The starting design is a 94-residue helical minibinder against holo-[acyl-carrier-protein] synthase from candidate division TM6 bacterium RIFCSPHIGHO2_12_FULL_32_22. All structures here are model-generated, and the binding effects are predicted from them rather than measured.

Target sequence: MQIKIGCDLVNIERFKKSLENGGNLFLEKIFSPEELKNRNKIESLAGLFAAKEATFKALDITTDNWLNIRILKQKSGKPYLILDSIDLNFEYSCDISISHDGIYALAFVTFLIRE

Starting binder: SDSEEDESEAELEEKIEELRIMIMVLKIVLKSVQEQLEEAKRELKNGKASGESEEEIEELKEEIEELKEEIRDLKKEIKEYEEELEALEALLLQ

A model of the two together, with the target as the first chain:
């Protein structure tokens, strides 16, 4: 049994500039329409971005997998993570925490892996 | 003007940037829901031709109506944001 941890800190103003410069192509590269649904604030998108970055770090996978990591919300508002099309050849459980304060968004992800 | 009005202009510019990004986000979602509607319409047509049950047909019809409502709501939200954006841009030019 193995634990993998990732975290990432995103400057929200820098993230806004990236969205402005990249436009629709940047958004569509990083986020699925399902993830964009009901996210009315840039801080929330920055949190999702941080969570995907944290996942790349935890699993040591390339950033070509933006859309293969989906971060959705339960009815309670609690975020959860689904890995699509990433064959890890093991069972895993994942927990995730996303926070925004001031000009930063922060995300932590943990994977408990059973092989 | 005092420092409060200067901060209000900075907040106004920030709000304008955020509205532009959120309009872009909503338009992406709208396009996706419109594609889902067209897929559901095709499924309904194919299901009738292949003789699917009345219950399956009715579920597709309900899905289509829900997608149409979601499209109307998204279009309304986009329009409201675009009107707000225009109003804020006009204030910034004063």
């Amino acid at each position: 049994m193995q634990i993998k941890i990732g975290c990432d800190l995103v400057n929200i103003e820098r993230f806004k500039k990236s969205l402005e410069n990249g436009g629709n192509l940047f958004l569509e590269k990083i986020f699925s329409p399902e993830e964009l649904k009901n996210r009315n604030k840039i801080e929330s998108l920055a949190g999702l971005f941080a969570a995907k970055e944290a996942t790349f770090k935890a699993l040591d996978i390339t950033t070509d997998n933006w859309l293969n990591i989906r971060i959705l919300k339960q009815k309670s508002g609690k975020p959860y993570l689904i890995l699509d099309s990433i064959d890890l050849n093991f069972e895993y459980s994942c927990d995730i925490s996303i926070s925004h304060d001031g000009i930063y968004a922060l995300a932590f992800v943990t994977f408990l892996i059973r092989e | 003007s005092d420092s409060e009005e200067d901060e209000s202009e900075a907040e106004l510019e920030e709000k304008i940037e955020e509205l532009r990004i959120m309009i872009m986000v909503l338009k992406i979602v709208l396009k996706s829901v419109q594609e889902q509607l067209e897929e559901a319409k095709r499924e309904l047509k194919n299901g009738k031709a292949s003789g699917e049950s009345e219950e399956e047909i009715e579920e597709l019809k309900e899905e289509i109506e829900e997608l149409k409502e979601e499209i109307r709501d998204l279009k309304k939200e986009i329009k409201e944001y675009e009107e707000e954006l225009e109003a804020l841009e006009a204030l910034l030019l004063q």

The binder lays its first helix across the target. Its Ile21, Met24, Val25, Ile28 and Val29 cover a hydrophobic patch formed by target Leu19, Leu27, Leu36 and Ile42. At one end, binder Glu14 and Glu18 form salt bridges with target Lys16. At the other, Glu70 on the binder's second helix pairs with target Lys37.

## Round 1

The swaps are E17L, V25M and S32G. Binder Glu17 lies against target Glu20, Val25 against Leu27 and Leu36, and Ser32 against Pro33.

There is reason to expect much weaker binding, so the starting design stays the current lead. No reliable pose emerges. Methionine may be too long for valine's place, and glycine may loosen the helix.

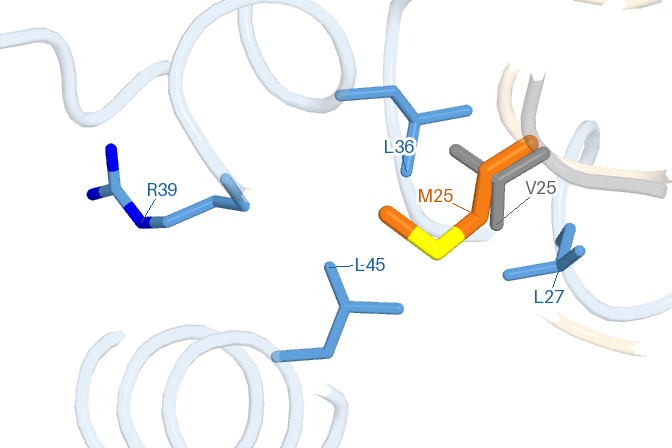
V25M near target Leu27, Leu36 and Leu45, with the old side chain gray, the new one orange and target residues blue. The close-ups each come from a single predicted structure, whose polar contacts are dashed; the description keeps to bonds found in a majority of the models.

## Round 2

Next come E17V, M24R and K76A. Binder Glu17 sits beside the like-charged target Glu20, Met24 touches target Gly23, Asn24 and Leu27, and Lys76 has no steady contact.

Predicted affinity is higher, and this variant becomes the current lead. Val17 packs against target Lys16 and Glu20, Arg24 touches just Gly23, and Ala76 stays uninvolved. Binder Ile28 loses contact with target Asn24. Relief of the repulsion between glutamates is a plausible reason, though no swap is isolated.

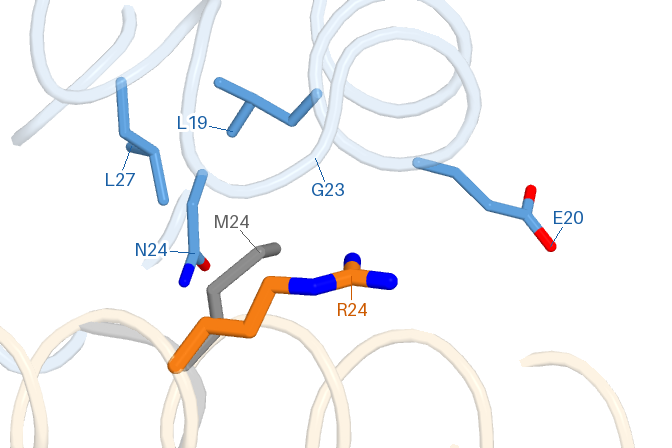
M24R near target Glu20, Gly23, Asn24 and Leu27.

## Round 3

This round combines M22I, S32G and Q36M. Binder Met22 rests on target Asn40, Lys41 and Ile42, Ser32 meets Pro33, and Gln36 has no regular partner.

The predicted effect on binding is negative. Ile22 keeps only Asn40, Gly32 hardly reaches Pro33, and Met36 finds no partner. Binder Val25 gains target Asn40, while Glu18 stops packing on Lys16. Glycine's missing side chain and poor helix propensity may contribute.

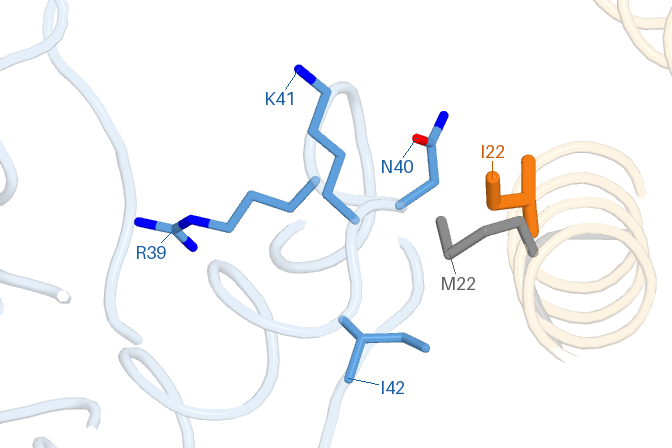
M22I beside target Asn40, Lys41 and Ile42.

## Round 4

Here the swaps are E4P, V29A and E70D. Binder Glu4 has no steady contact, Val29 packs against target Leu36 and Lys37, and Glu70 pairs with that lysine.

In the modelled complex, this change sharply reduces affinity, and the binder has no dependable placement. Shortening both side chains around target Lys37 could weaken packing and charge pairing together.

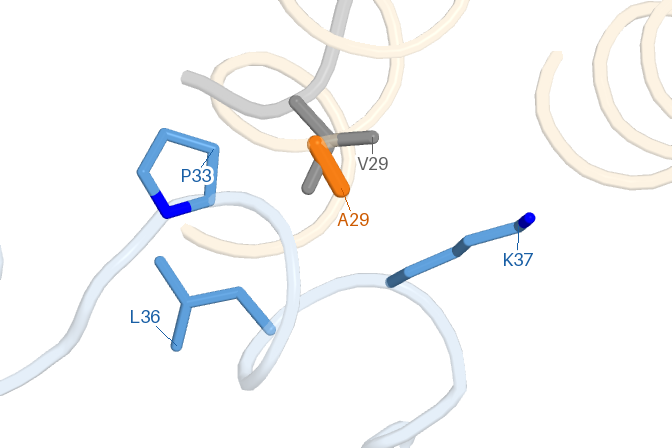
V29A near target Pro33, Leu36 and Lys37.

## Round 5

V29A and E70D now come with M22I. The old binder residues cover target Leu36 and Lys37 (Val29), pair with Lys37 (Glu70), and touch the loop from Asn40 to Ile42 (Met22).

The predicted interaction suffers badly, again without a trustworthy pose. Since proline is absent this time, suspicion falls on the shared pair of swaps.

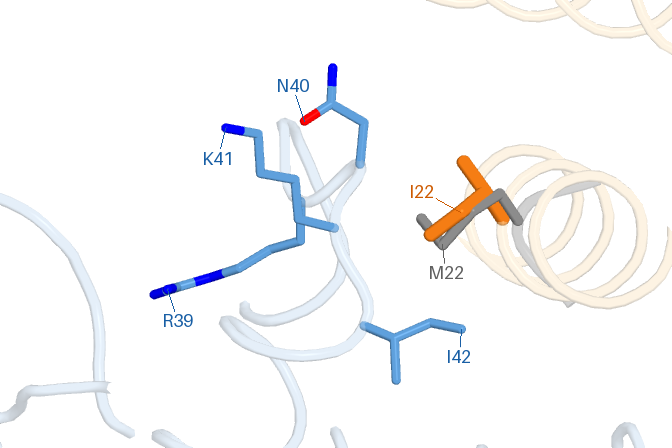
M22I with target Arg39, Asn40, Lys41 and Ile42.

## Round 6

E14S joins V29A and E70D. Binder Glu14 forms a salt bridge with target Lys16 near the like-charged Glu13, while Val29 and Glu70 both meet target Lys37.

One would expect this variant to bind far more weakly than the current lead. Its position is unresolved. The same pair has now fared poorly with three different companions, although its members remain unseparated.

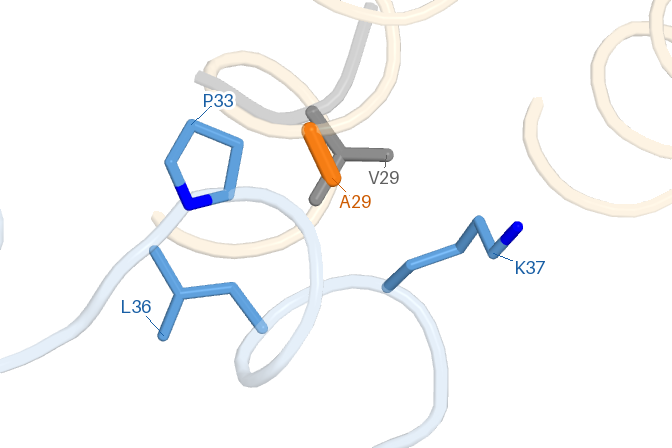
V29A facing target Leu36 and Lys37.

## Round 7

The swaps are L26N, E35K and E66D. None of binder Leu26, Glu35 and Glu66 touches the target consistently.

There is reason to expect stronger binding, and the variant becomes the current lead. The new residues make no steady contacts either, so the contacts do not explain the gain.

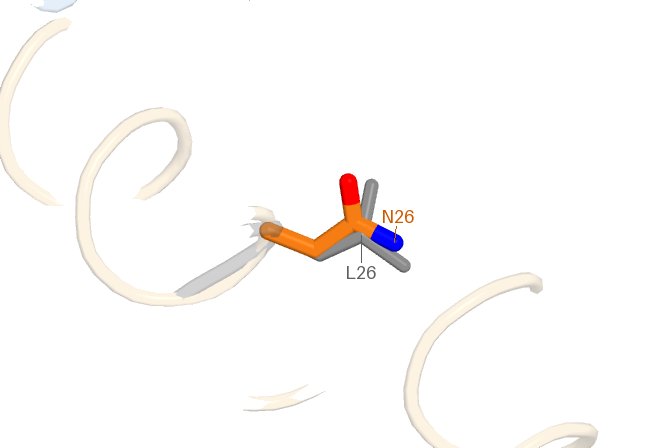
L26N, with no target residue close enough to be drawn.

## Round 8

This round brings E18Q, I21H and V25L. Binder Glu18 pairs with target Lys16, Ile21 packs against Leu19 and Ile42, and Val25 against Leu27 and Leu36.

Computed affinity is far lower than the current lead's, and no convincing complex forms. Glutamine gives up the charge, histidine brings polarity to a greasy surface, and leucine changes the shape. Any of these could matter.

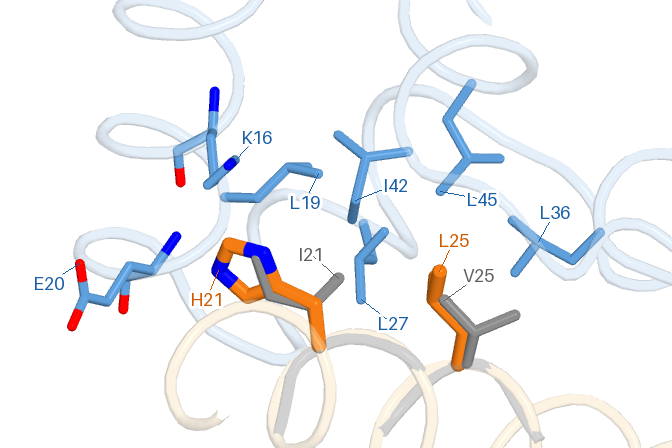
V25L and I21H laid onto the earlier design's pose, near target Leu19, Leu27, Leu36 and Ile42.

## Round 9

Next are I21K, V25Y and S32M. Binder Ile21 and Val25 cover the target's hydrophobic patch, and Ser32 touches target Pro33.

The predicted effect is strongly negative, with no settled pose. Burying lysine's charge is costly, and tyrosine probably crowds a space that suits valine.

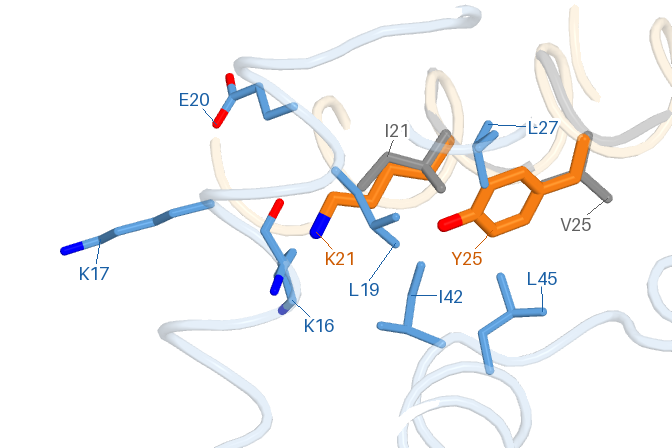
V25Y and I21K laid onto the earlier design's pose, near target Leu19, Leu27, Ile42 and Leu45.

## Round 10

The swaps are E14W, V29D and Y81Q. Binder Glu14 pairs with target Lys16, Val29 lies on Leu36 and Lys37, and Tyr81 grazes Asn40.

This change is predicted to reduce affinity greatly, and it leaves the binder's placement uncertain. Tryptophan cannot form the salt bridge, and aspartate is probably a poor neighbor for target Leu36, even with a lysine nearby.

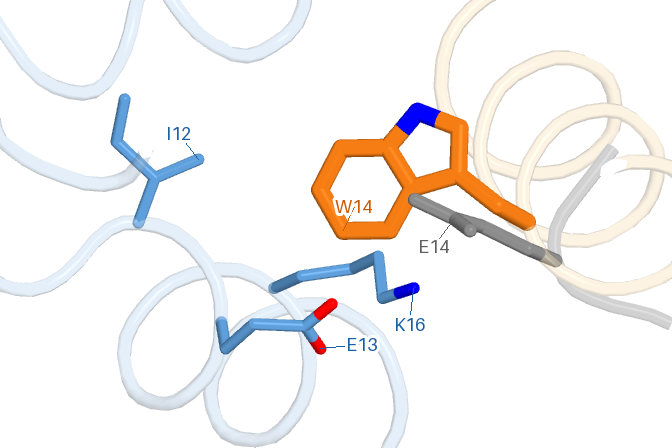
E14W near target Ile12, Glu13 and Lys16.

## Round 11

Here I21W and R24Y come with E70D. Binder Ile21 touches target Leu19 and Ile42, Arg24 touches Gly23, and Glu70 packs and pairs with Lys37.

The modelled interaction suffers heavily, and no reliable pose is found. The aromatic rings may be too bulky for the helix to lie close, while aspartate offers less reach toward the lysine.

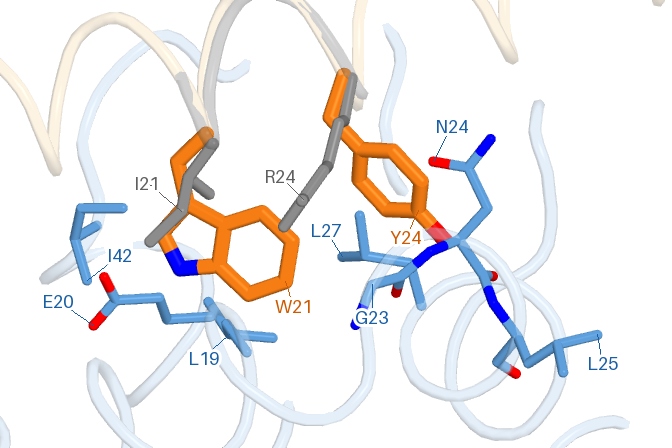
I21W and R24Y laid onto the earlier design's pose, near target Leu19, Gly23, Leu27 and Ile42.

## Round 12

This round combines E18Y, R24E and I28E. Binder Glu18 pairs with target Lys16, Arg24 rests on Gly23, and Ile28 packs against target Leu27, Glu28 and Leu36.

One would expect much weaker binding. There is no dependable structure to inspect, but the new glutamates would probably face leucines and the target's own Glu20 and Glu28. Tyrosine also forfeits a salt bridge.

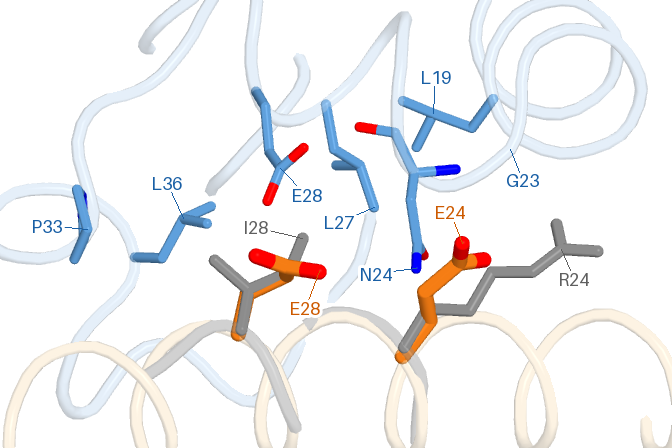
I28E and R24E laid onto the earlier design's pose, near target Gly23, Leu27, Glu28 and Leu36.

## Round 13

The swaps are M22I, E77A and E89Q. In the current lead, binder Met22 touches target Asn40, while Glu77 and Glu89 have no steady partners.

There is reason to expect tighter binding, and this becomes the current lead. Ile22 touches target Asn40 and Lys41, and binder Asn26 gains a hydrogen bond to Asn40. Ala77 and Gln89 make no regular contact. A better fit against the loop may help, but M22I also appeared in variants that fared worse, so it cannot take the credit alone.

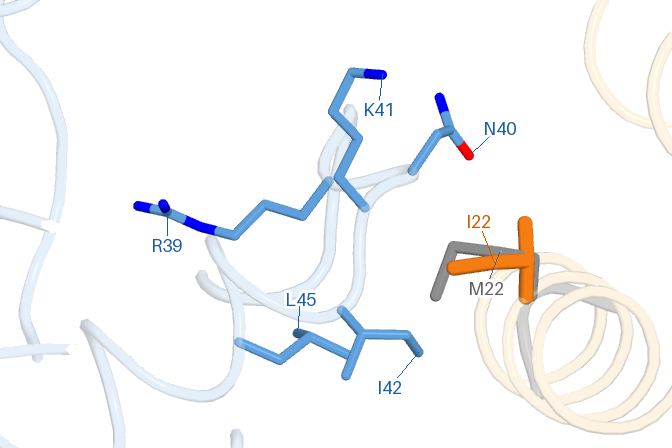
M22I beside target Asn40, Lys41, Ile42 and Leu45.

## Round 14

Next come E14D, I22M and Y81F. Binder Glu14 pairs with target Lys16, Ile22 touches Asn40 and Lys41, and Tyr81 now hydrogen-bonds to Asn40.

Predicted affinity is similar, and the current lead stays. Asp14 keeps the salt bridge, Met22 additionally reaches target Ile42, and Phe81 packs against Asn40. Keeping the charge and the ring seems sufficient, unless opposing effects cancel.

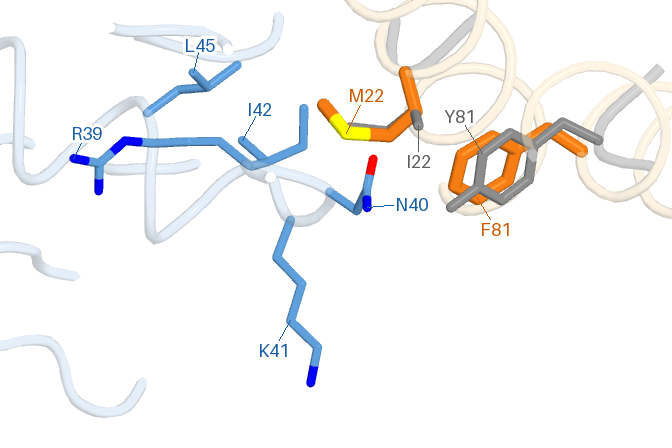
I22M and Y81F around target Asn40, Lys41 and Ile42.

## Round 15

The swaps are E14A, R24H and Y81L. Binder Glu14 pairs with target Lys16, Arg24 now spans target Gly23, Asn24 and Leu27, and Tyr81 bonds to Asn40.

The computed effect on binding is strongly negative. Ala14 has only a backbone hydrogen bond to Lys16. His24 packs and hydrogen-bonds with target Asn24 but leaves Gly23 and Leu27, and Leu81 loses steady contact. The new bonds apparently cannot replace the lost charge pair and packing.

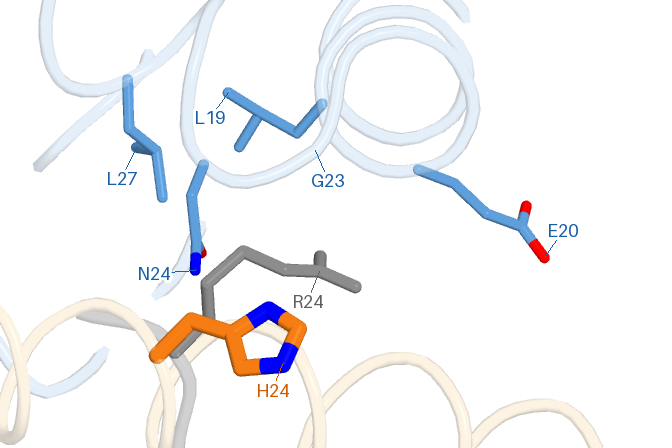
R24H near target Gly23, Asn24 and Leu27.

## Round 16

This round brings I22M, S32G and Q89E. Binder Ile22 lies on target Asn40 and Lys41, Ser32 on Pro33, and Gln89 has no steady contact.

In the modelled complex, this change reduces affinity. Met22 touches only Asn40, Gly32 just brushes Pro33, and Glu89 stays uninvolved. Binder Ile28 picks up Pro33, but Asn26 loses its bond to Asn40. Glycine is a reasonable suspect, since every variant carrying S32G has fared worse.

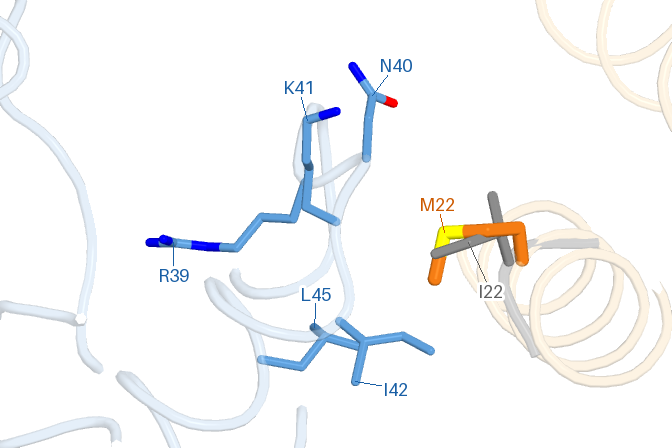
I22M beside target Asn40, Lys41 and Ile42.

## Round 17

Here the swaps are S8R, R20K and V29A. Binder Ser8 and Arg20 lack steady contacts, while Val29 packs against target Leu36 and Lys37.

The predicted interaction suffers greatly. Arg8 and Lys20 find no partners, and Ala29 keeps Lys37 but loses Leu36. Binder Ile22 gains target Ile42, and Asn26 trades Asn40 for the backbone of Asn38 and Arg39. With Glu70 unchanged, the lost leucine contact is the likeliest cause.

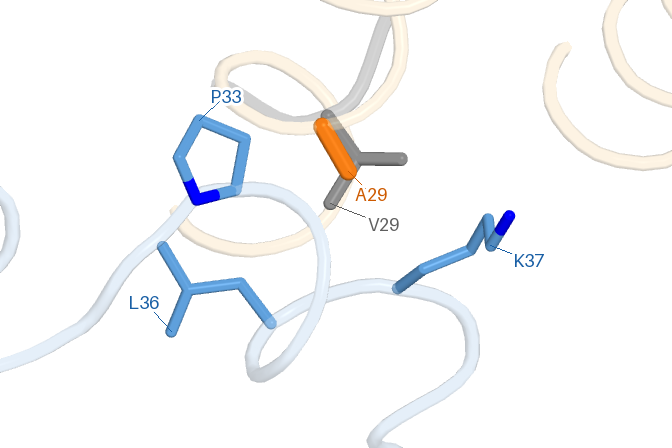
V29A near target Pro33, Leu36 and Lys37.

## Round 18

Next are E14N, R20E and Y81E. Binder Glu14 pairs with target Lys16, Arg20 has no regular contact, and Tyr81 bonds to target Asn40.

One would expect weaker binding than the current lead's. Asn14 makes a hydrogen bond to Lys16 in place of the salt bridge, and neither new glutamate finds a partner. Binder Asn26 loses Asn40, and Glu18 sits near the like-charged target Glu13. Both polar regions seem to lose some grip.

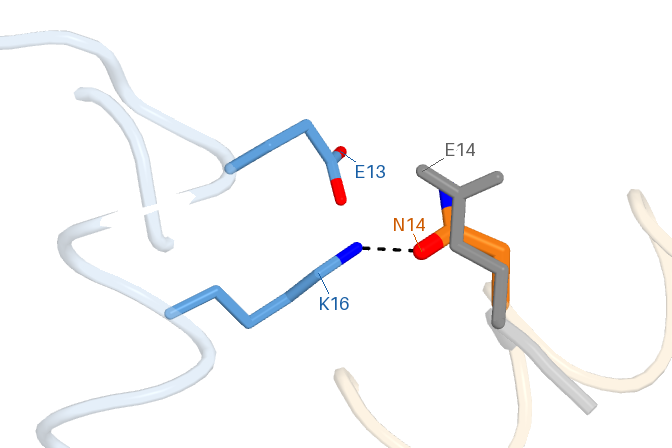
E14N near target Glu13 and Lys16.

## Round 19

The swaps are E18M, R24K and E70Y. Binder Glu18 pairs with target Lys16 and touches Ile42, Arg24 spans target Gly23, Asn24 and Leu27, and Glu70 pairs with Lys37.

There is reason to expect far weaker binding, and no reliable pose results. Removing salt bridges at both ends probably matters more than exchanging arginine for lysine.

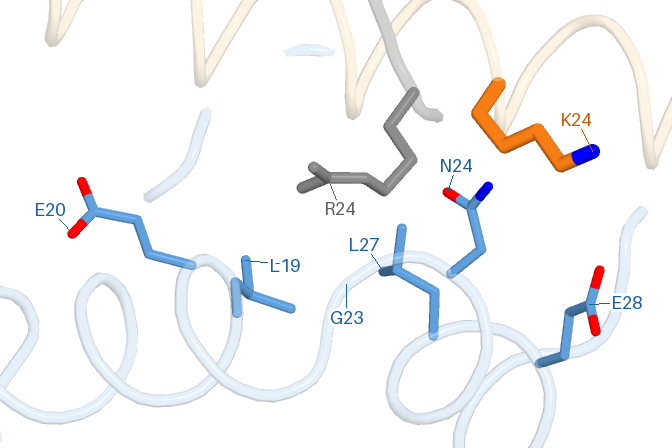
R24K near target Glu20, Gly23, Asn24 and Leu27.

## What this target wants

The best design comes from round 13 and is predicted to bind far better than the start, with a confidently modelled interface. It carries E17V, M24R, K76A, L26N, E35K, E66D, M22I, E77A and E89Q.

Final binder: SDSEEDESEAELEEKIVELRIIIRVNKIVLKSVQKQLEEAKRELKNGKASGESEEEIEELKEEIEDLKEEIRDLKAAIKEYEEELEALQALLLQ

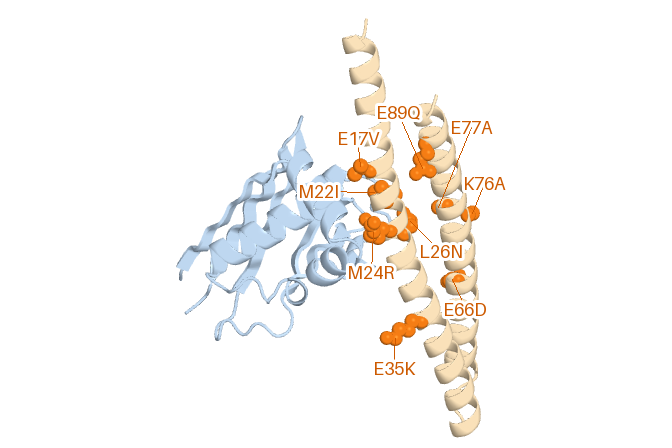
The final complex, with the target pale blue, the binder pale orange and side chains that differ from the start as orange spheres.

Because swaps came in groups, each positional preference is an inference. The predictions favor a hydrophobic stripe of branched side chains, binder Ile21, Val25, Ile28 and Val29, over target Leu19, Leu27, Leu36 and Ile42. They also favor acids at binder positions 14 and 18 for target Lys16, with aspartate apparently acceptable at 14, and full-length Glu70 for target Lys37.

Around the edges, they favor uncharged binder Val17 beside target Glu20, Arg24 along target Gly23, Asn24 and Leu27, and Ser32 against Pro33. The target's Asn40 loop suits isoleucine or methionine at binder position 22, asparagine at 26 and an aromatic ring at 81.

The predictions argue against adding charge or bulk to the hydrophobic stripe, trimming Val29 to alanine, putting glycine at 32, and giving up the acids that meet the target's lysines.